# Side-chain swaps in a minibinder for a Burkholderia gladioli DUF4123 protein

Our target is the DUF4123 domain-containing protein from Burkholderia gladioli.

Target sequence: MPQLVDIAALDDQERTLATEYLLAERHVERAPVICAWLDSEASGDAIREHIANHLVGPGAEGADVFWRFYDPRVMSLALAVLDPSQRQALLGPVTSWTFPWAGHYWCVETSDNGRAAVDASSGWPRPDQWPRIDRSDLADRIVRRRLAFSIDHLAHLPSTLDRMFCEAVRQGITSPDALVDYALHRLRQALLVP

Starting binder sequence: MRTLRIETKNGAEDIKRILDGRTAIRVYIDPGISALYMINSAEELYRAVEEWFESNGEEMPEEIRELLESFESIEEAIEYFRSS

Structure prediction before any mutation:
Amino acid sequence: MPQLVDIAALDDQERTLATEYLLAERHVERAPVICAWLDSEASGDAIREHIANHLVGPGAEGADVFWRFYDPRVMSLALAVLDPSQRQALLGPVTSWTFPWAGHYWCVETSDNGRAAVDASSGWPRPDQWPRIDRSDLADRIVRRRLAFSIDHLAHLPSTLDRMFCEAVRQGITSPDALVDYALHRLRQALLVP
Amino acid sequence: MRTLRIETKNGAEDIKRILDGRTAIRVYIDPGISALYMINSAEELYRAVEEWFESNGEEMPEEIRELLESFESIEEAIEYFRSS
């Protein structure tokens, strides 16, 4: 269960330390200490309840799985896979979710006044989306190779990786190492194209 | 083609507070999703904007070049974009 901290309750030294951790998390290879910075008009209890209600649910084959969607390494690829209505439902009472990934910050915002989807499962990945969601560890392996990306390439990196993994699977490539090698090969060729 | 936007007051202001007043270049990806590129110096801001125009096959407009060159520090840039 991730911990939720109210920034307004922190003193100046605590806020400075939290900021330093968040800056460092952009490049950390280990599990993050600070996953995200949230904006919301809802109470902390409402936010905690919403997050807790989205941690467990049916996976690709129907059995319950634990989904660490709050982890930047998971969230980055999930945003490329989920459609806009799913993203809004996942945020629920949160109006802005900012998280560190791939050396930068990423921000997902609700497009309405914070209204959540009517169906409690509407933010949850569909069975056909789970194979793509589950490749976040492969995406993280590629990010850690620290390839030089233009601003344009980096902005689209999650969707690009998702597309390349899907292409590999369609060609019969199934092992994790082979999927990573395929994506790295494709990325290096894209970076060399003038 | 893509149009580079320099955002410090709308969405980036919240990020500036988290990052101790730094300026961000915001790149829009999808409805409600953006990437924020944190900038730590006036020189870094200039190069990032220049690279953006170059990646789109364009030269940086003279008025933008003059503005960015006028900043002696990232703090000046932050104040400029905040007040705009």

Nothing here has been measured at the bench; every structure and every change in binding is a computed prediction.

## Alanine 35 to leucine

The alanine 35 to leucine mutant is predicted to bind more avidly than its parent sequence, the starting design. On the binder's fourth strand, Ala35 touches only the target's Trp106. Leucine also reaches target His104, Leu154 and Ala155, and binder Met38 gains a backbone hydrogen bond to that histidine. The larger hydrophobic side chain probably fills space that alanine leaves empty. We carry Leu35 forward.

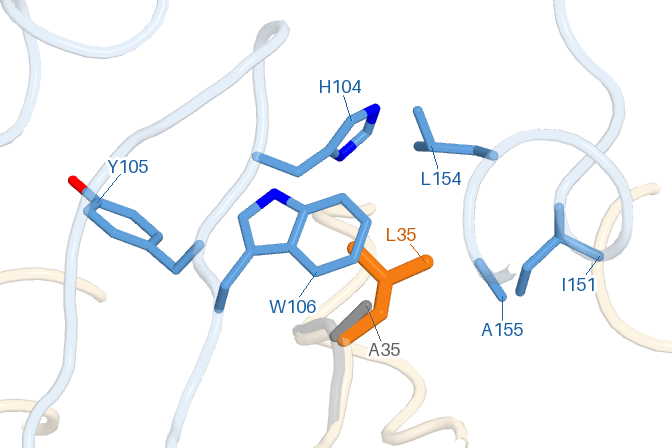
Alanine 35 to leucine, with the old side chain gray, the new one orange, and target residues including His104, Trp106 and Leu154 blue. These views use one predicted model apiece and draw its polar contacts as dashes; some don't hold up in repeat predictions, and the text doesn't count them.

## Leucine 35 to tyrosine

Now consider leucine 35 to tyrosine, whose predicted binding is weaker than the parent sequence's. Leucine nestles against target Trp106 and its neighbors, whereas this mutant cannot be placed reliably. Perhaps the space is too tight for a rigid ring.

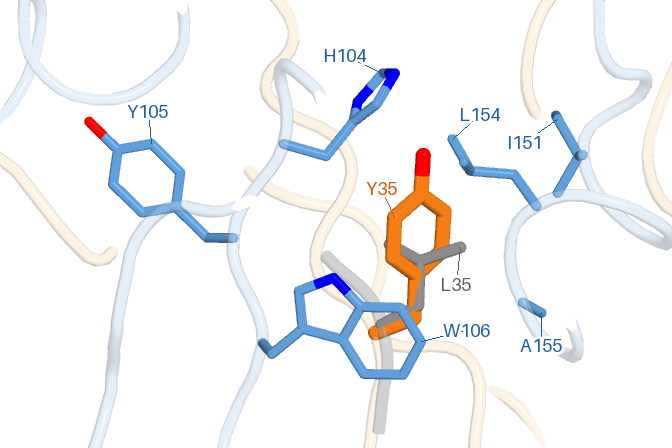
Leucine 35 to tyrosine, with target His104, Trp106, Leu154 and Ala155.

## Isoleucine 25 to lysine

The isoleucine 25 to lysine mutant comes from the same parent sequence, and it is predicted to be much the weaker binder. Ile25, on the binder's third strand, only grazes target Ile151, and lysine leaves the binding arrangement uncertain. So faint a contact hardly explains the loss, though a charge here might disturb the binder's own fold.

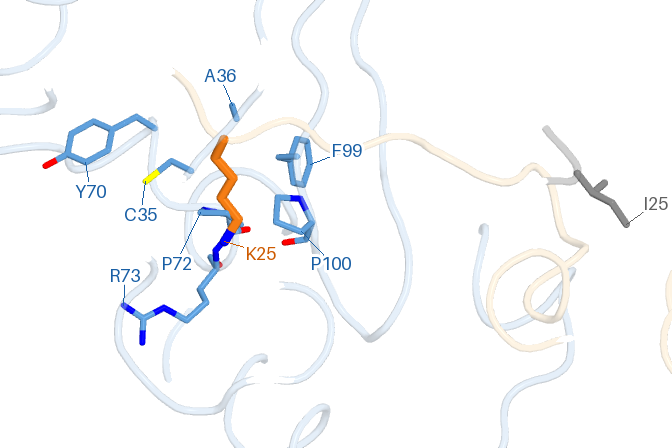
Isoleucine 25 to lysine, laid onto the parent's pose, with target Tyr70, Arg73 and Phe99.

## Leucine 35 to aspartate

We swap leucine 35 to aspartate, and the modelled grip loosens sharply. Leucine's fit against target His104, Trp106, Leu154 and Ala155 gives way to an unreliable placement. Burying a short, charged side chain in this largely hydrophobic patch is probably costly.

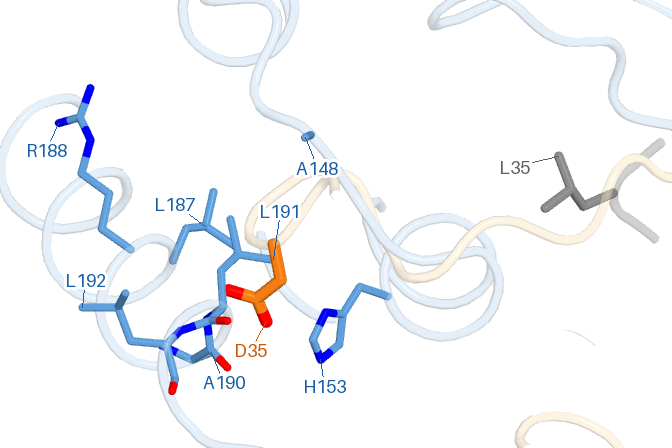
Leucine 35 to aspartate, laid onto the parent's pose, with target His153, Leu187 and Leu191.

## Glutamate 13 to arginine

What follows from glutamate 13 to arginine? Predicted binding improves greatly. Glu13, on the binder's second strand, has no lasting target contact, but arginine forms a salt bridge with target Asp152. Binder Leu19 also picks up target Trp37. Reversing the charge plausibly gives the acidic target residue a complementary partner, and Arg13 joins the parent sequence.

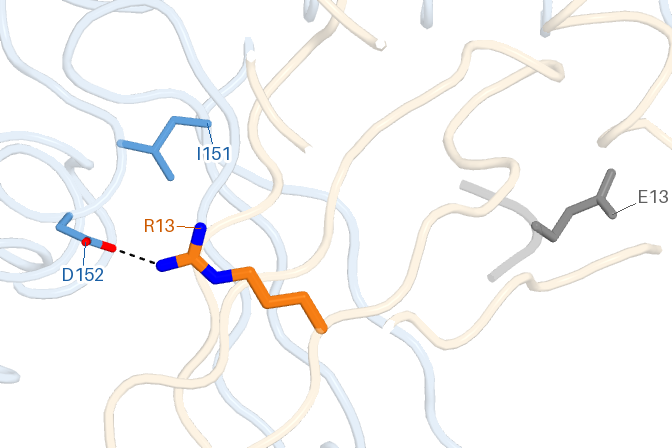
Glutamate 13 to arginine, the old binder laid onto the new pose, with target Ile151 and Asp152.

## Serine 34 to tryptophan

With serine 34 to tryptophan, the binder is expected to bind far less tightly. This fourth-strand position keeps its backbone hydrogen bond with target Cys107 and adds a hydrogen bond to target Glu109, while binder Val27 settles against target Ile151. But binder Arg13 loses its salt bridge, and binder Leu19 leaves target Trp37. Those losses elsewhere seem to outweigh the gains.

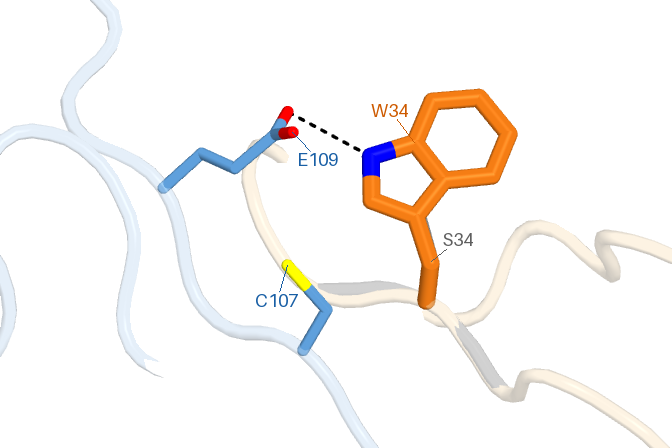
Serine 34 to tryptophan, with target Cys107 and Glu109.

## Leucine 4 to valine and isoleucine 33 to tyrosine

The mutant combining leucine 4 to valine and isoleucine 33 to tyrosine is predicted to bind more avidly than the parent sequence. Position 4, on the binder's first strand, has no persistent target contact either way. On the fourth strand, Ile33 leans on target Arg87, and tyrosine extends to target Leu79, Trp106 and Val108 as well. The ring's broader surface may help, but we cannot separate the swaps. Both go forward.

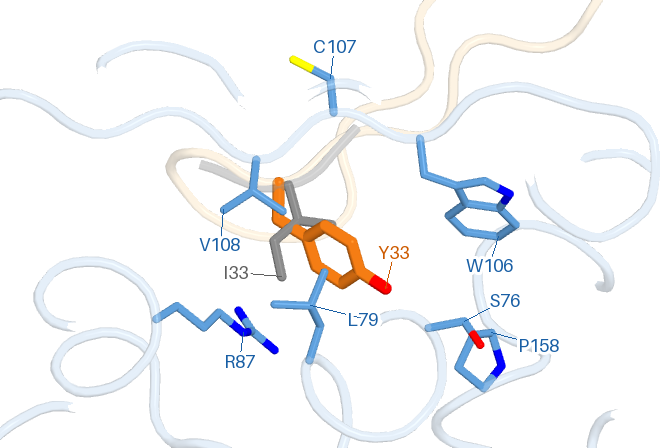
Isoleucine 33 to tyrosine, with target Leu79, Arg87, Trp106 and Val108.

## Serine 34 to isoleucine

For serine 34 to isoleucine, computed binding is far weaker than the parent sequence's. Serine pairs backbone to backbone with target Cys107; the mutant has no dependable placement. Since tryptophan also fares badly, I suspect this position has little room for bulk.

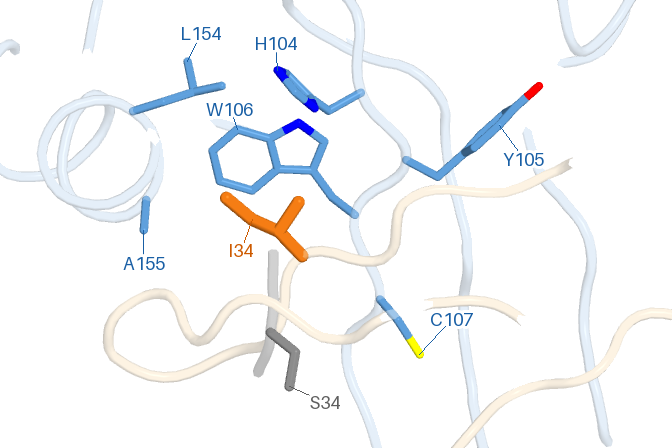
Serine 34 to isoleucine, with target Tyr105, Trp106 and Cys107.

## Valine 27 to phenylalanine

Built from the parent sequence, the valine 27 to phenylalanine mutant is predicted to be by far the weaker binder. Val27, on the binder's third strand, just brushes target Ile151 and Ala155. Phenylalanine presses against both, plus target Asp152 and His156. More contact need not mean a better fit: the ring may be crowding this target helix.

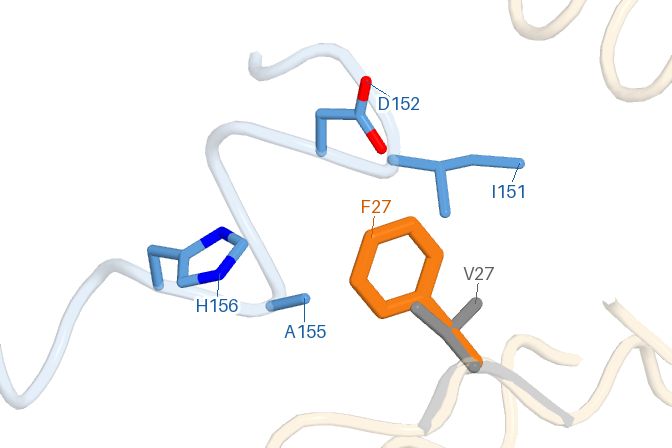
Valine 27 to phenylalanine, with target Ile151, Asp152, Ala155 and His156.

## Leucine 35 to glutamate

We change leucine 35 to glutamate, and the predicted grip loosens. Glutamate still lies against target Trp106, Leu154 and Ala155 but loses His104, while binder Val27 makes fuller contact with target Ala155. Its longer carbon chain may mimic leucine better than aspartate can, yet the charge probably remains unwelcome.

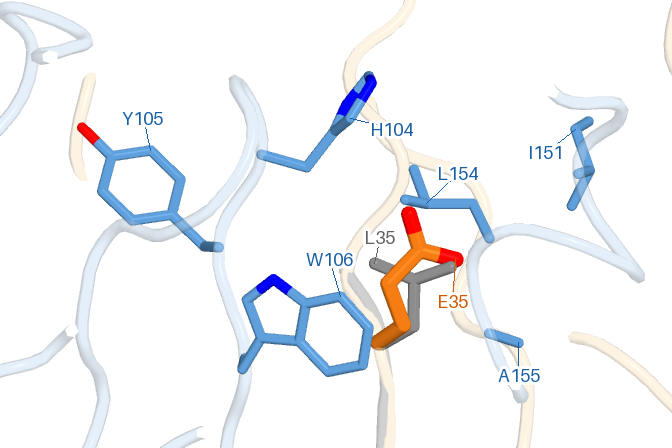
Leucine 35 to glutamate, with target His104, Trp106, Leu154 and Ala155.

## Leucine 35 to glycine

As for leucine 35 to glycine, modelled binding worsens. Leucine's close fit shrinks to glancing contact with target Tyr105 and Trp106. Binder Ile29 loses target Ala155, and binder Met38 trades its packing against target His104 for target Arg26. Removing the side chain presumably leaves a hollow and makes the strand more flexible.

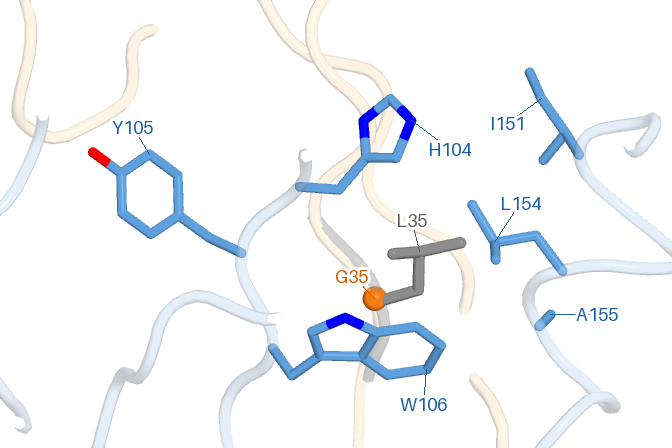
Leucine 35 to glycine, with target His104, Tyr105, Trp106 and Ala155.

## Valine 27 to asparagine

With valine 27 to asparagine, we expect the binder to hold far less tightly. Like valine, asparagine only skims target Ile151 and Ala155, now also Asp152, and binder Met38 stops resting against target His104. These small shifts explain little. Valine's hydrophobicity and preference for strands may matter to the binder's own structure.

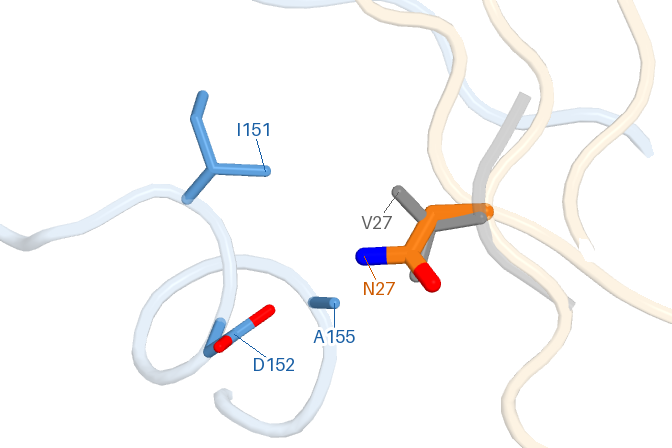
Valine 27 to asparagine, with target Ile151, Asp152 and Ala155.

## Valine 27 to alanine and leucine 36 to valine

The mutant with valine 27 to alanine and leucine 36 to valine is expected to bind far less avidly than the parent sequence. In the parent, binder Val27 lightly meets target Ile151 and Ala155, while binder Leu36 pairs with the backbone of target Tyr105 and lies against that residue and Cys107. The mutant's placement is uncertain. Both swaps remove hydrophobic bulk, and either or both could be responsible.

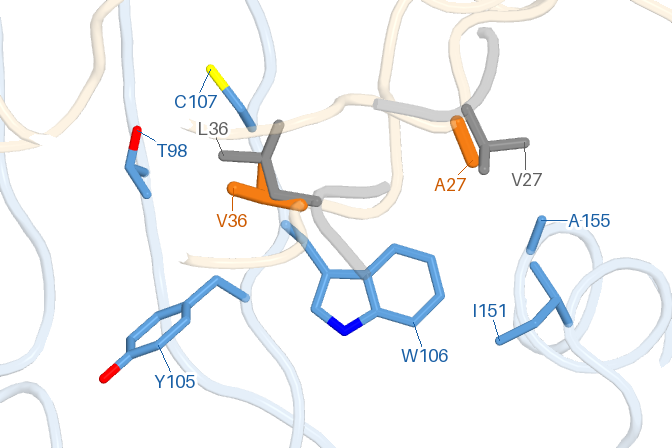
Valine 27 to alanine and leucine 36 to valine, with target Tyr105, Cys107, Ile151 and Ala155.

## Serine 34 to arginine and tyrosine 37 to leucine

Here we assess serine 34 to arginine with tyrosine 37 to leucine, and predicted binding is far weaker than the parent sequence's. Before the swaps, binder Ser34 pairs with target Cys107, and binder Tyr37 rests against target His104, Ile151 and Leu154. Afterward, no trustworthy arrangement emerges. That fits the trouble with larger residues at position 34, but losing the aromatic ring could matter as much.

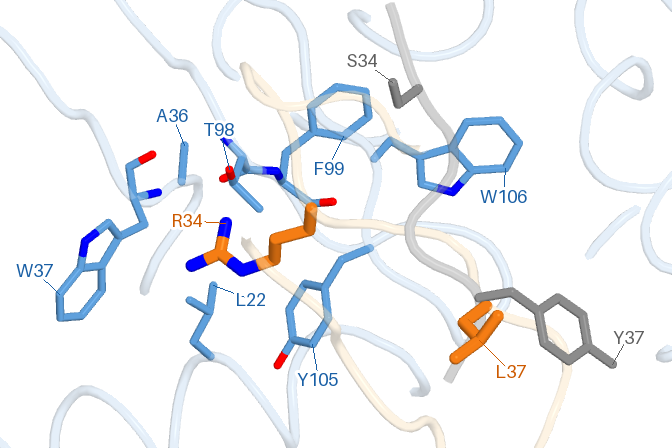
Serine 34 to arginine and tyrosine 37 to leucine, laid onto the parent's pose, with target Trp37, Tyr105 and Trp106.

## Aspartate 20 to glutamine

Made from the same parent sequence, the aspartate 20 to glutamine mutant is computed to be the weaker binder. Asp20, in a binder loop, sits against target Leu23, whereas glutamine meets target Thr19 instead. The swap removes a charge and lengthens the side chain, but the contacts do not say why that hurts.

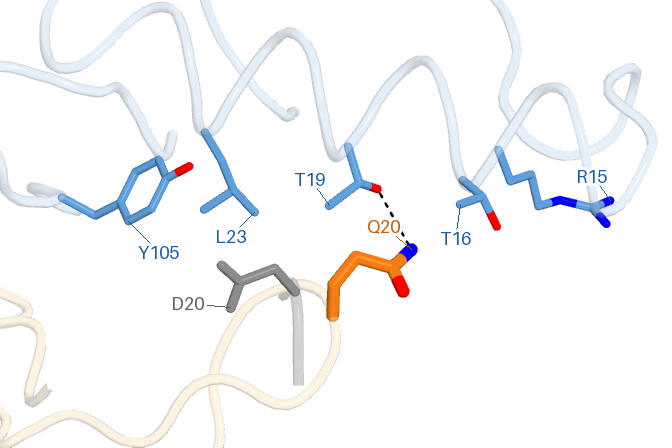
Aspartate 20 to glutamine, with target Thr19 and Leu23.

## Arginine 17 to leucine

We swap arginine 17 to leucine, and the modelled grip tightens. Neither residue, on the binder's second strand, stays in touch with the target, and binder Tyr33 actually loses contact with target Trp106. The contacts leave the gain unexplained; leucine might steady the binder itself. Leu17 enters the parent sequence.

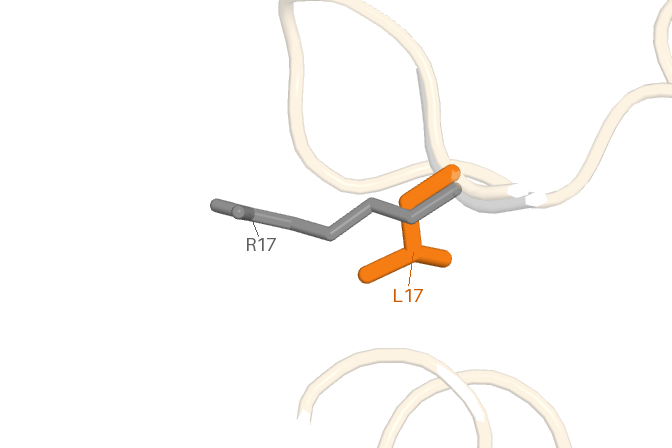
Arginine 17 to leucine, with no target residue near enough to draw.

## Leucine 36 to phenylalanine

And leucine 36 to phenylalanine? Predicted binding holds about level. Either residue on the binder's fourth strand pairs with the backbone of target Tyr105 and lies against that residue and Cys107. Binder Tyr33 meanwhile exchanges target Arg87 for Trp106 and Val108. Both large hydrophobic side chains appear to serve, and we keep leucine.

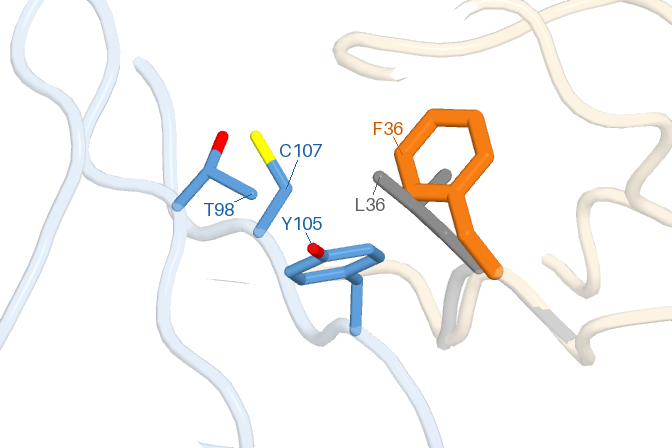
Leucine 36 to phenylalanine, with target Thr98, Tyr105 and Cys107.

## What this target wants from a binder

The best design carries leucine 4 to valine, glutamate 13 to arginine, arginine 17 to leucine, isoleucine 33 to tyrosine and alanine 35 to leucine. It is predicted to bind far better than the start, and its interface is modelled with confidence.

Final binder sequence: MRTVRIETKNGARDIKLILDGRTAIRVYIDPGYSLLYMINSAEELYRAVEEWFESNGEEMPEEIRELLESFESIEEAIEYFRSS

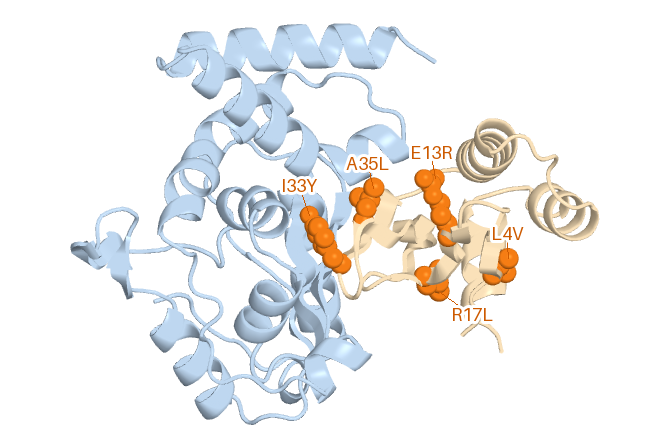
The whole final complex, with the target pale blue, the binder pale orange, and side chains that differ from the start as orange spheres.

The predictions favor a binder that lays a strand alongside the target's own, with binder Gly32, Ser34, Leu36 and Met38 making backbone hydrogen bonds to target Glu109, Cys107, Tyr105 and His104. Along that strand, they prefer leucine at 35, against target Trp106, Leu154 and Ala155, and accept leucine or phenylalanine at 36. Binder Tyr33 and Tyr37 supply aromatic contacts on either side, although neither is tested alone.

Around this center, binder Leu19 and Ile29 add hydrophobic contact. A positive arginine at binder position 13, facing target Asp152, is strongly favored, and further salt bridges join binder Arg26 to target Glu109 and binder Asp30 to target Arg87.

Binder positions with little or no target contact matter too: the predictions favor leucine at 17, isoleucine at 25 and valine at 27. They argue against lysine at 25, a bulky or polar residue at 27, enlarging the small serine at 34, and tiny, acidic or tyrosine side chains at 35.